Student: An arginine stands out on a helix of this target, an EVE domain-containing protein from a Planctomycetota bacterium, and an 85-residue minibinder is modelled against it.

The target sequence is: MTDMLIYWRDYRKNAEGPIPAWHSNAKLLAELLPGDRLWFVTSGKNLRQEAEQAGFLVAVWQVQEAKENPGDDPAYPKADYCYRIVASEGESVVLDEPVLVDHILRPEGRDKAVSIGRFLQGPRKLDDQKVRLLRAAAGPKMALKWLTGKRGLSVSGVQE

The starting binder is: MSKRPLYIVTFEKGDDEYKIIVAKRENGNYEVFILAKDKKTGEEKKIFSAEFDSYDEAFNLFAEIVEVYLKQLGDGVKVTVEVLQ

Predicted complex (target, then binder):
Amino acid sequence: MTDMLIYWRDYRKNAEGPIPAWHSNAKLLAELLPGDRLWFVTSGKNLRQEAEQAGFLVAVWQVQEAKENPGDDPAYPKADYCYRIVASEGESVVLDEPVLVDHILRPEGRDKAVSIGRFLQGPRKLDDQKVRLLRAAAGPKMALKWLTGKRGLSVSGVQE
Amino acid sequence: MSKRPLYIVTFEKGDDEYKIIVAKRENGNYEVFILAKDKKTGEEKKIFSAEFDSYDEAFNLFAEIVEVYLKQLGDGVKVTVEVLQ
């Protein structure tokens, strides 16, 4: 099982679409298999938190499918996005409250005044230790919300 | 299953209580787990578990989780440490 970290620069908490999907040109994401997980992090600035530069976990998706972008969503044309990763609705979670994870993800000794996003460019695989720490940190919020969501995160409904 | 706790760190903030525990199991392995309790209802849940055959690996994870919770909960948290033999 692979756990992937994704920095969601333009986070929108309530974006909806017919299928929760993430569109990207990152080849690493196209290699994901059903049951792999996506850990979405954004900055406090996008969440209007006082710790504007800090990283916050906002969602954990379980992958249903990763493939070449079929191009059936006009917001995400094939010309601009090579790949589409579809979330398993029954196994994916949007956190009710963002969870501070900067202390888990920020490289040691890096200035906290610099946005976490500068250190999380491009998707990356998480090692087992970081996955355990993220699970431990998110546990109170995920345990309370596993049953509520047919709502997925989707970037396909962002622009009109 | 019978578990012998070795260290317990308890965090209390508001109506929430979190116990971070490293324990030795009867099978000789070590488990790190978290119990979350809502003090208003008394409801308690196991929200995390990891098991190791190495004490050093289990204790390292335990210590890191304690540090994560210290930073995550921030000011206003009451911390209690129990060392058991």

How do they meet?

Tutor: That arginine is the target's R132, and the binder's F48, F52 and L61 lie against it. Nearby, the target's A136 is covered by the binder's I34, F48, I65 and Y69. The binder's first helix also reaches target H103, while its sheet reaches P140. Every structure and binding verdict here comes from computation, with no experimental measurement behind it.

Student: Binder A50, on strand 4, only grazes target R132. Is A50G likely to reinforce the interaction?

Tutor: No, it likely undermines it. G50 keeps no steady contact with the target. Glycine gives up the methyl group and tends to destabilize strands, which may matter more than the faint contact lost.

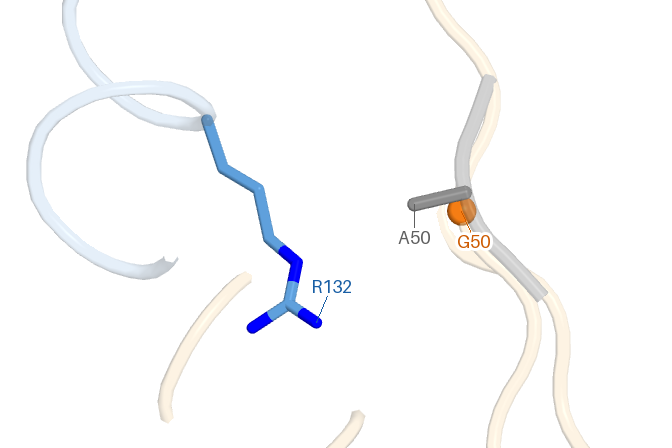
The A50G mutation beside target R132, with the old side chain gray, the new one orange and target residues blue. Here and below, any dashes link polar atoms that lie close in one sampled model; the text follows the consensus of the predictions, so the two can differ.

Student: Binder K46, on the same strand, has no lasting contact with the target. What is the expected binding outcome of K46E?

Tutor: Probably unchanged binding. E46 makes no steady contact either, so the reversed charge apparently has nothing to act on. The starting sequence remains the best design so far.

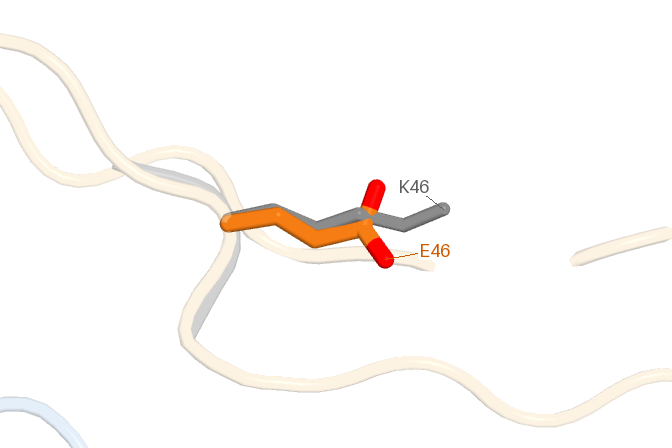
The K46E mutation, with no target residue near enough to draw.

Student: On binder helix 1, E64 hydrogen-bonds to target Q129, while Q72 rests on target A137 and hydrogen-bonds to its backbone. Which is predicted to bind more tightly, a design with E64K and Q72Y or the best design so far?

Tutor: The best design so far. K64 still bonds to Q129 and packs against it and L133, but Y72 leaves A137 for target P140 and K141. The ring may be too bulky for the old spot, or the lysine may sit poorly near R132. This design can't separate the two.

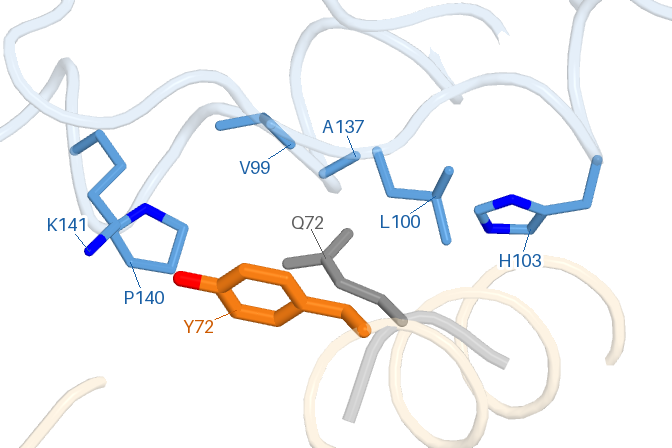
The Q72Y mutation among target V99, H103, A137, P140 and K141.

Student: Binder D53, in a loop, makes no steady target contact. Y69, on helix 1, lies against target A136 and hydrogen-bonds to its backbone. Is predicted binding impaired by D53S with Y69I?

Tutor: Yes, severely. The binder can no longer be placed on the target with confidence, so there are no new contacts to read. I suspect Y69I, since isoleucine has neither the ring nor the hydroxyl, but D53S could contribute.

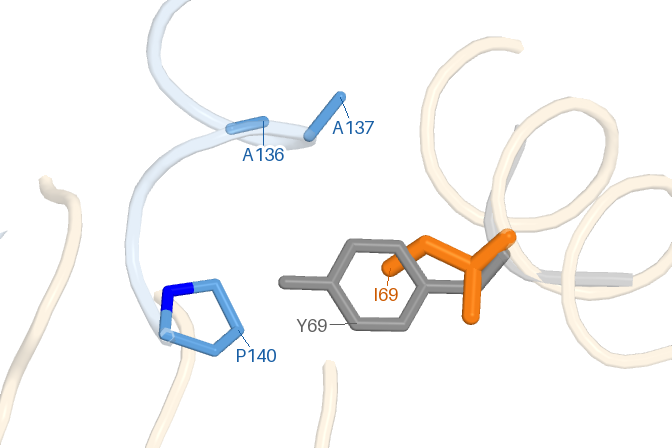
The Y69I mutation, overlaid on the earlier pose, with target A136, A137 and P140.

Student: Would Y69L alone, replacing that same tyrosine on A136, be expected to mature affinity?

Tutor: No, predicted affinity erodes sharply, and no reliable pose emerges. This time position 69 is isolated. Leucine and isoleucine are both hydrophobic, so that quality seems insufficient. The site probably needs tyrosine's reach, its bond to the target backbone, or both.

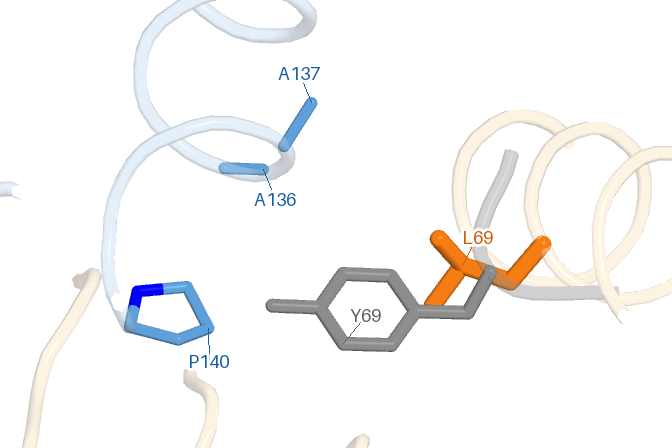
The Y69L mutation, overlaid on the earlier pose, with target A136, A137 and P140.

Student: Binder I34, on strand 3, also sits against target A136. Is I34F likely to reinforce the interaction?

Tutor: No, it likely undermines it badly, leaving the binding arrangement uncertain. Alanine is small, so the binder must come close to cover it, and a phenyl ring may not fit where isoleucine does.

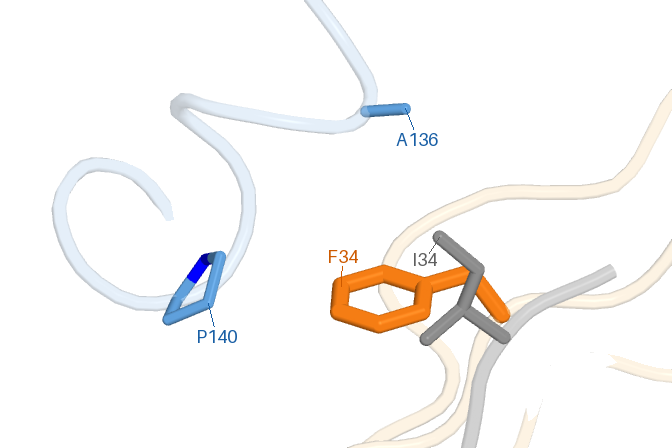
The I34F mutation, overlaid on the earlier pose, with target A136 and P140.

Student: Return to binder E64, bonded to Q129, and Q72, bonded to the backbone of A137. What is the expected outcome of E64V with Q72E?

Tutor: Probably much diminished binding, with no trustworthy pose. Valine cannot make the side-chain bond to Q129 and suits helices poorly. Glutamate lacks glutamine's amide donor and would put a charge near a largely nonpolar patch. Either could be responsible.

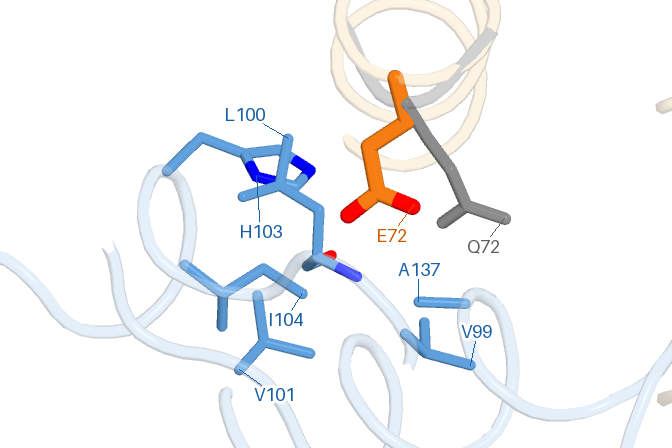
The Q72E mutation, overlaid on the earlier pose, with target V99, L100, H103, I104 and A137.

Student: Binder F48, on strand 4, lies across target R132, R135 and A136, and Q72 still meets A137. Which should bind more tightly in the predictions, a design with F48Y and Q72N or the best design so far?

Tutor: The best design so far, by a wide margin. The variant has no dependable placement. The added hydroxyl may be hard to bury, and the shorter asparagine may fall short of A137, but neither mutation is tested alone.

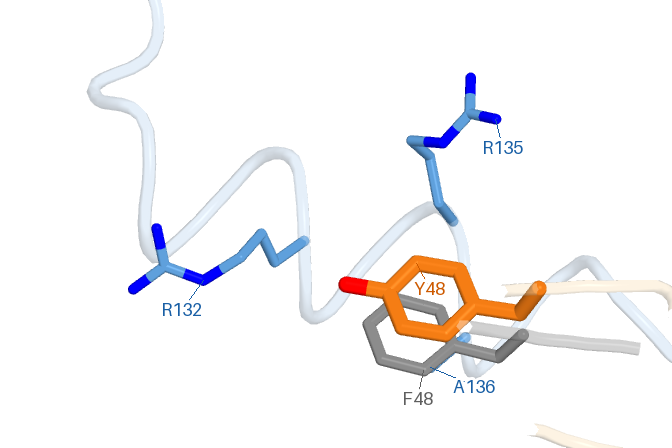
The F48Y mutation beside target R132, R135 and A136.

Student: Is modelled binding impaired by I34M, another replacement for the binder's isoleucine on A136?

Tutor: Yes, heavily, and again the pose is unresolved. Methionine is flexible and close to isoleucine in volume, so bulk alone can't explain both results at position 34. The compact, branched shape may be what counts, either against A136 or in supporting the binder's own sheet.

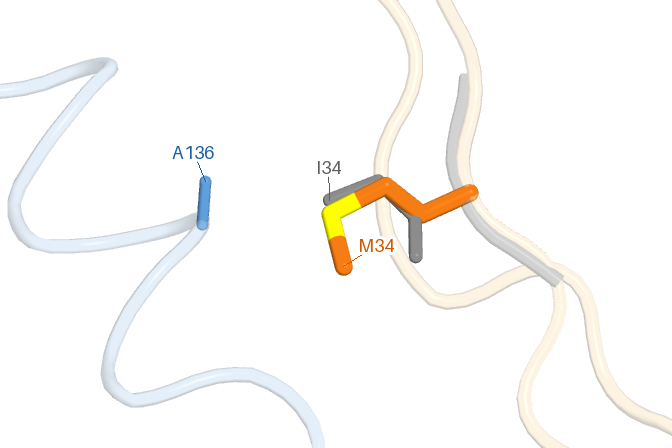
The I34M mutation beside target A136.

Student: Would Q72I on its own be expected to mature affinity? It replaces the binder glutamine that touches A137 and bonds to its backbone.

Tutor: Yes, predicted affinity improves, and this becomes the best design so far. I72 gives up the hydrogen bond but packs against target V99 as well as A137. A medium-sized hydrophobic side chain seems to suit that nonpolar patch. The tyrosine, glutamate and asparagine results are compatible with this, though each came with a second mutation.

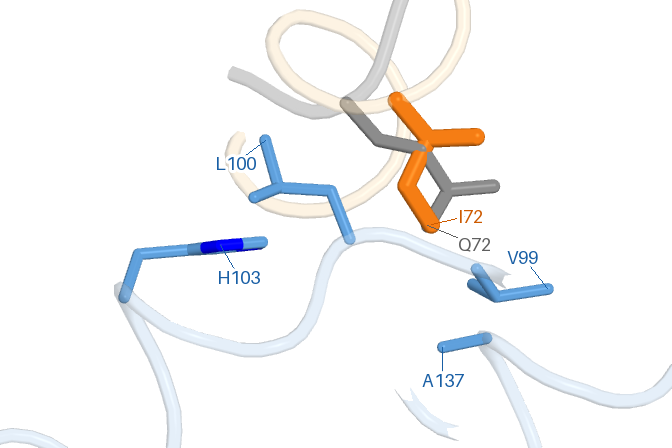
The Q72I mutation among target V99, L100, H103 and A137.

Student: Binder I47, on strand 4, rests on target G139 and P140. With Q72I in place, is I47V likely to reinforce the interaction?

Tutor: Yes, it likely does, so I47V is carried forward too. V47 keeps both contacts and also touches target A143. Glycine has no side chain, and the smaller valine may let the strand settle closer to this surface while keeping the branching that strands favor.

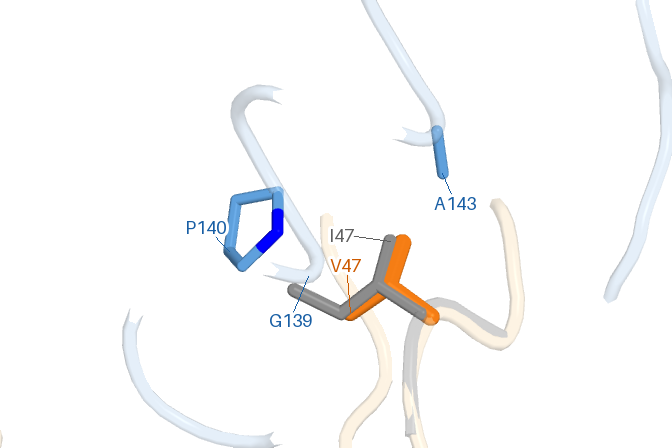
The I47V mutation with target G139, P140 and A143, the old binder overlaid on the new pose.

Student: Binder F11, on strand 1, has no steady contact with the target. What is the expected outcome of F11L?

Tutor: Probably unchanged binding, so F11 stays. L11 makes no steady contact either. Elsewhere, binder F48 loses its packing on target R132, without an evident cost.

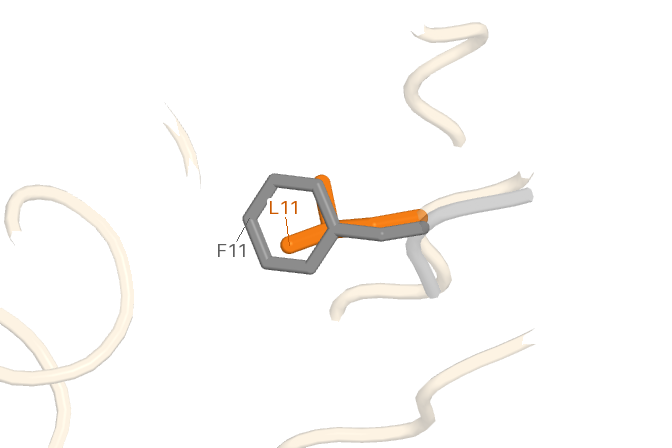
The F11L mutation, with no target residue within drawing range.

Student: In the best design so far, neither binder Y7, on strand 1, nor A50, on strand 4, holds a steady target contact. Which is predicted to bind more tightly, that design or one adding Y7H and A50E?

Tutor: The one with Y7H and A50E, and both mutations are kept. E50 packs against target R132 and forms salt bridges with R132 and R135. H7 has no steady target contact, and binder E64 loses some packing on target L133. An acid meeting the arginines is the plausible explanation, and unlike glycine it gives position 50 a side chain that reaches them. Still, no design isolates it from Y7H.

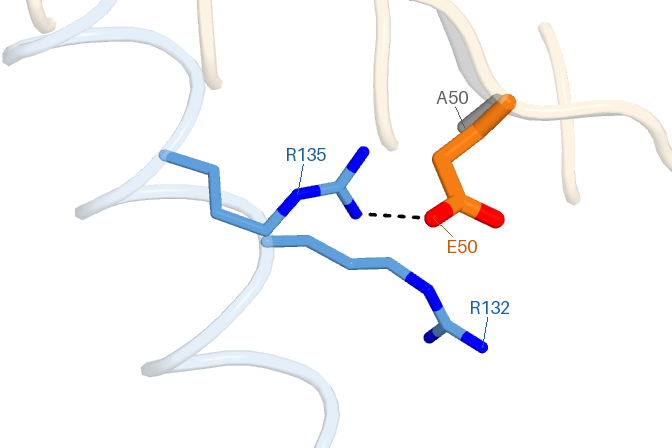
The A50E mutation beside target R132 and R135.

Student: Binder K3, on strand 1, makes no lasting target contact. Is predicted binding impaired by K3R?

Tutor: No, it's preserved. R3 keeps the positive charge and likewise holds no contact. With nothing gained, K3 stays.

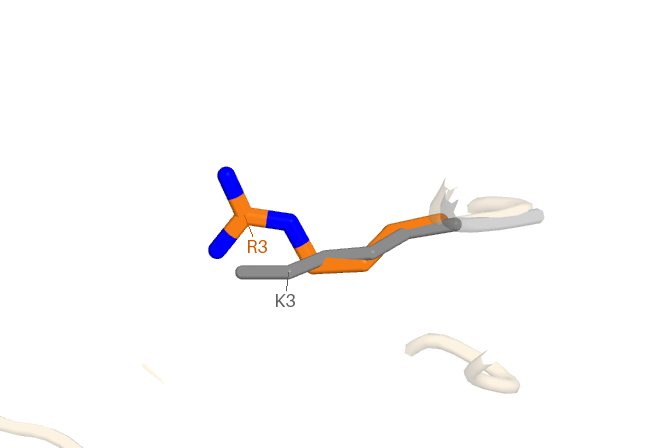
The K3R mutation, with no target residue close enough to show.

Student: Binder E50 now pairs with target R132 and R135, and E64 bonds to Q129. Would E50V with E64V be expected to mature affinity?

Tutor: No, predicted affinity falls steeply, and no convincing pose remains. Valines can make neither the salt bridges nor the side-chain hydrogen bond. Both designs containing E64V fare very poorly, so we can't assign this loss to position 50 alone.

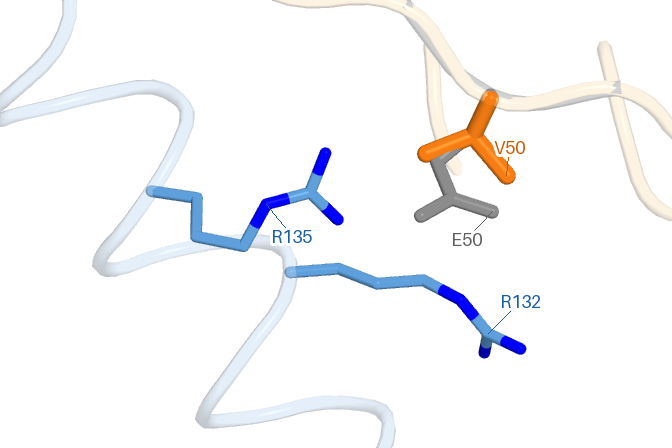
The E50V mutation, overlaid on the earlier pose, with target R132 and R135.

Student: Which design is best overall?

Tutor: The one carrying Y7H, I47V, A50E and Q72I. It is predicted to bind far better than the start, with a confidently modelled interface.

Its sequence is: MSKRPLHIVTFEKGDDEYKIIVAKRENGNYEVFILAKDKKTGEEKKVFSEEFDSYDEAFNLFAEIVEVYLKILGDGVKVTVEVLQ

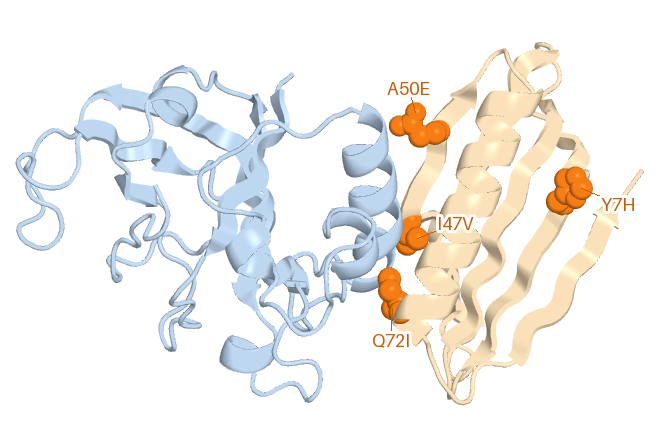
The final complex, with the target pale blue, the binder pale orange and the side chains that differ from the start as orange spheres.

Student: So what does this target want from a binder?

Tutor: The predictions favor close hydrophobic cover over target A136, from binder I34, F48, I65 and Y69, with the tyrosine also bonding to its backbone. Target R132 takes packing from binder F48, F52 and L61, and apparently welcomes an acid at position 50 that also reaches R135. The backbone of binder S49 bonds to R135 too.

Around that center, they favor a small branched residue at binder position 47 against target G139 and P140, and isoleucine at 72 against A137. Binder V68 and K71 cover target H103, and a hydrogen-bonding side chain at 64 meets Q129.

They argue against phenylalanine or methionine at binder position 34, aliphatic replacements for Y69, and glycine at 50. Valine at 64 and tyrosine at 48 are suspect, though seen only in pairs. The single mutations away from the interface, at 3, 11 and 46, make little predicted difference.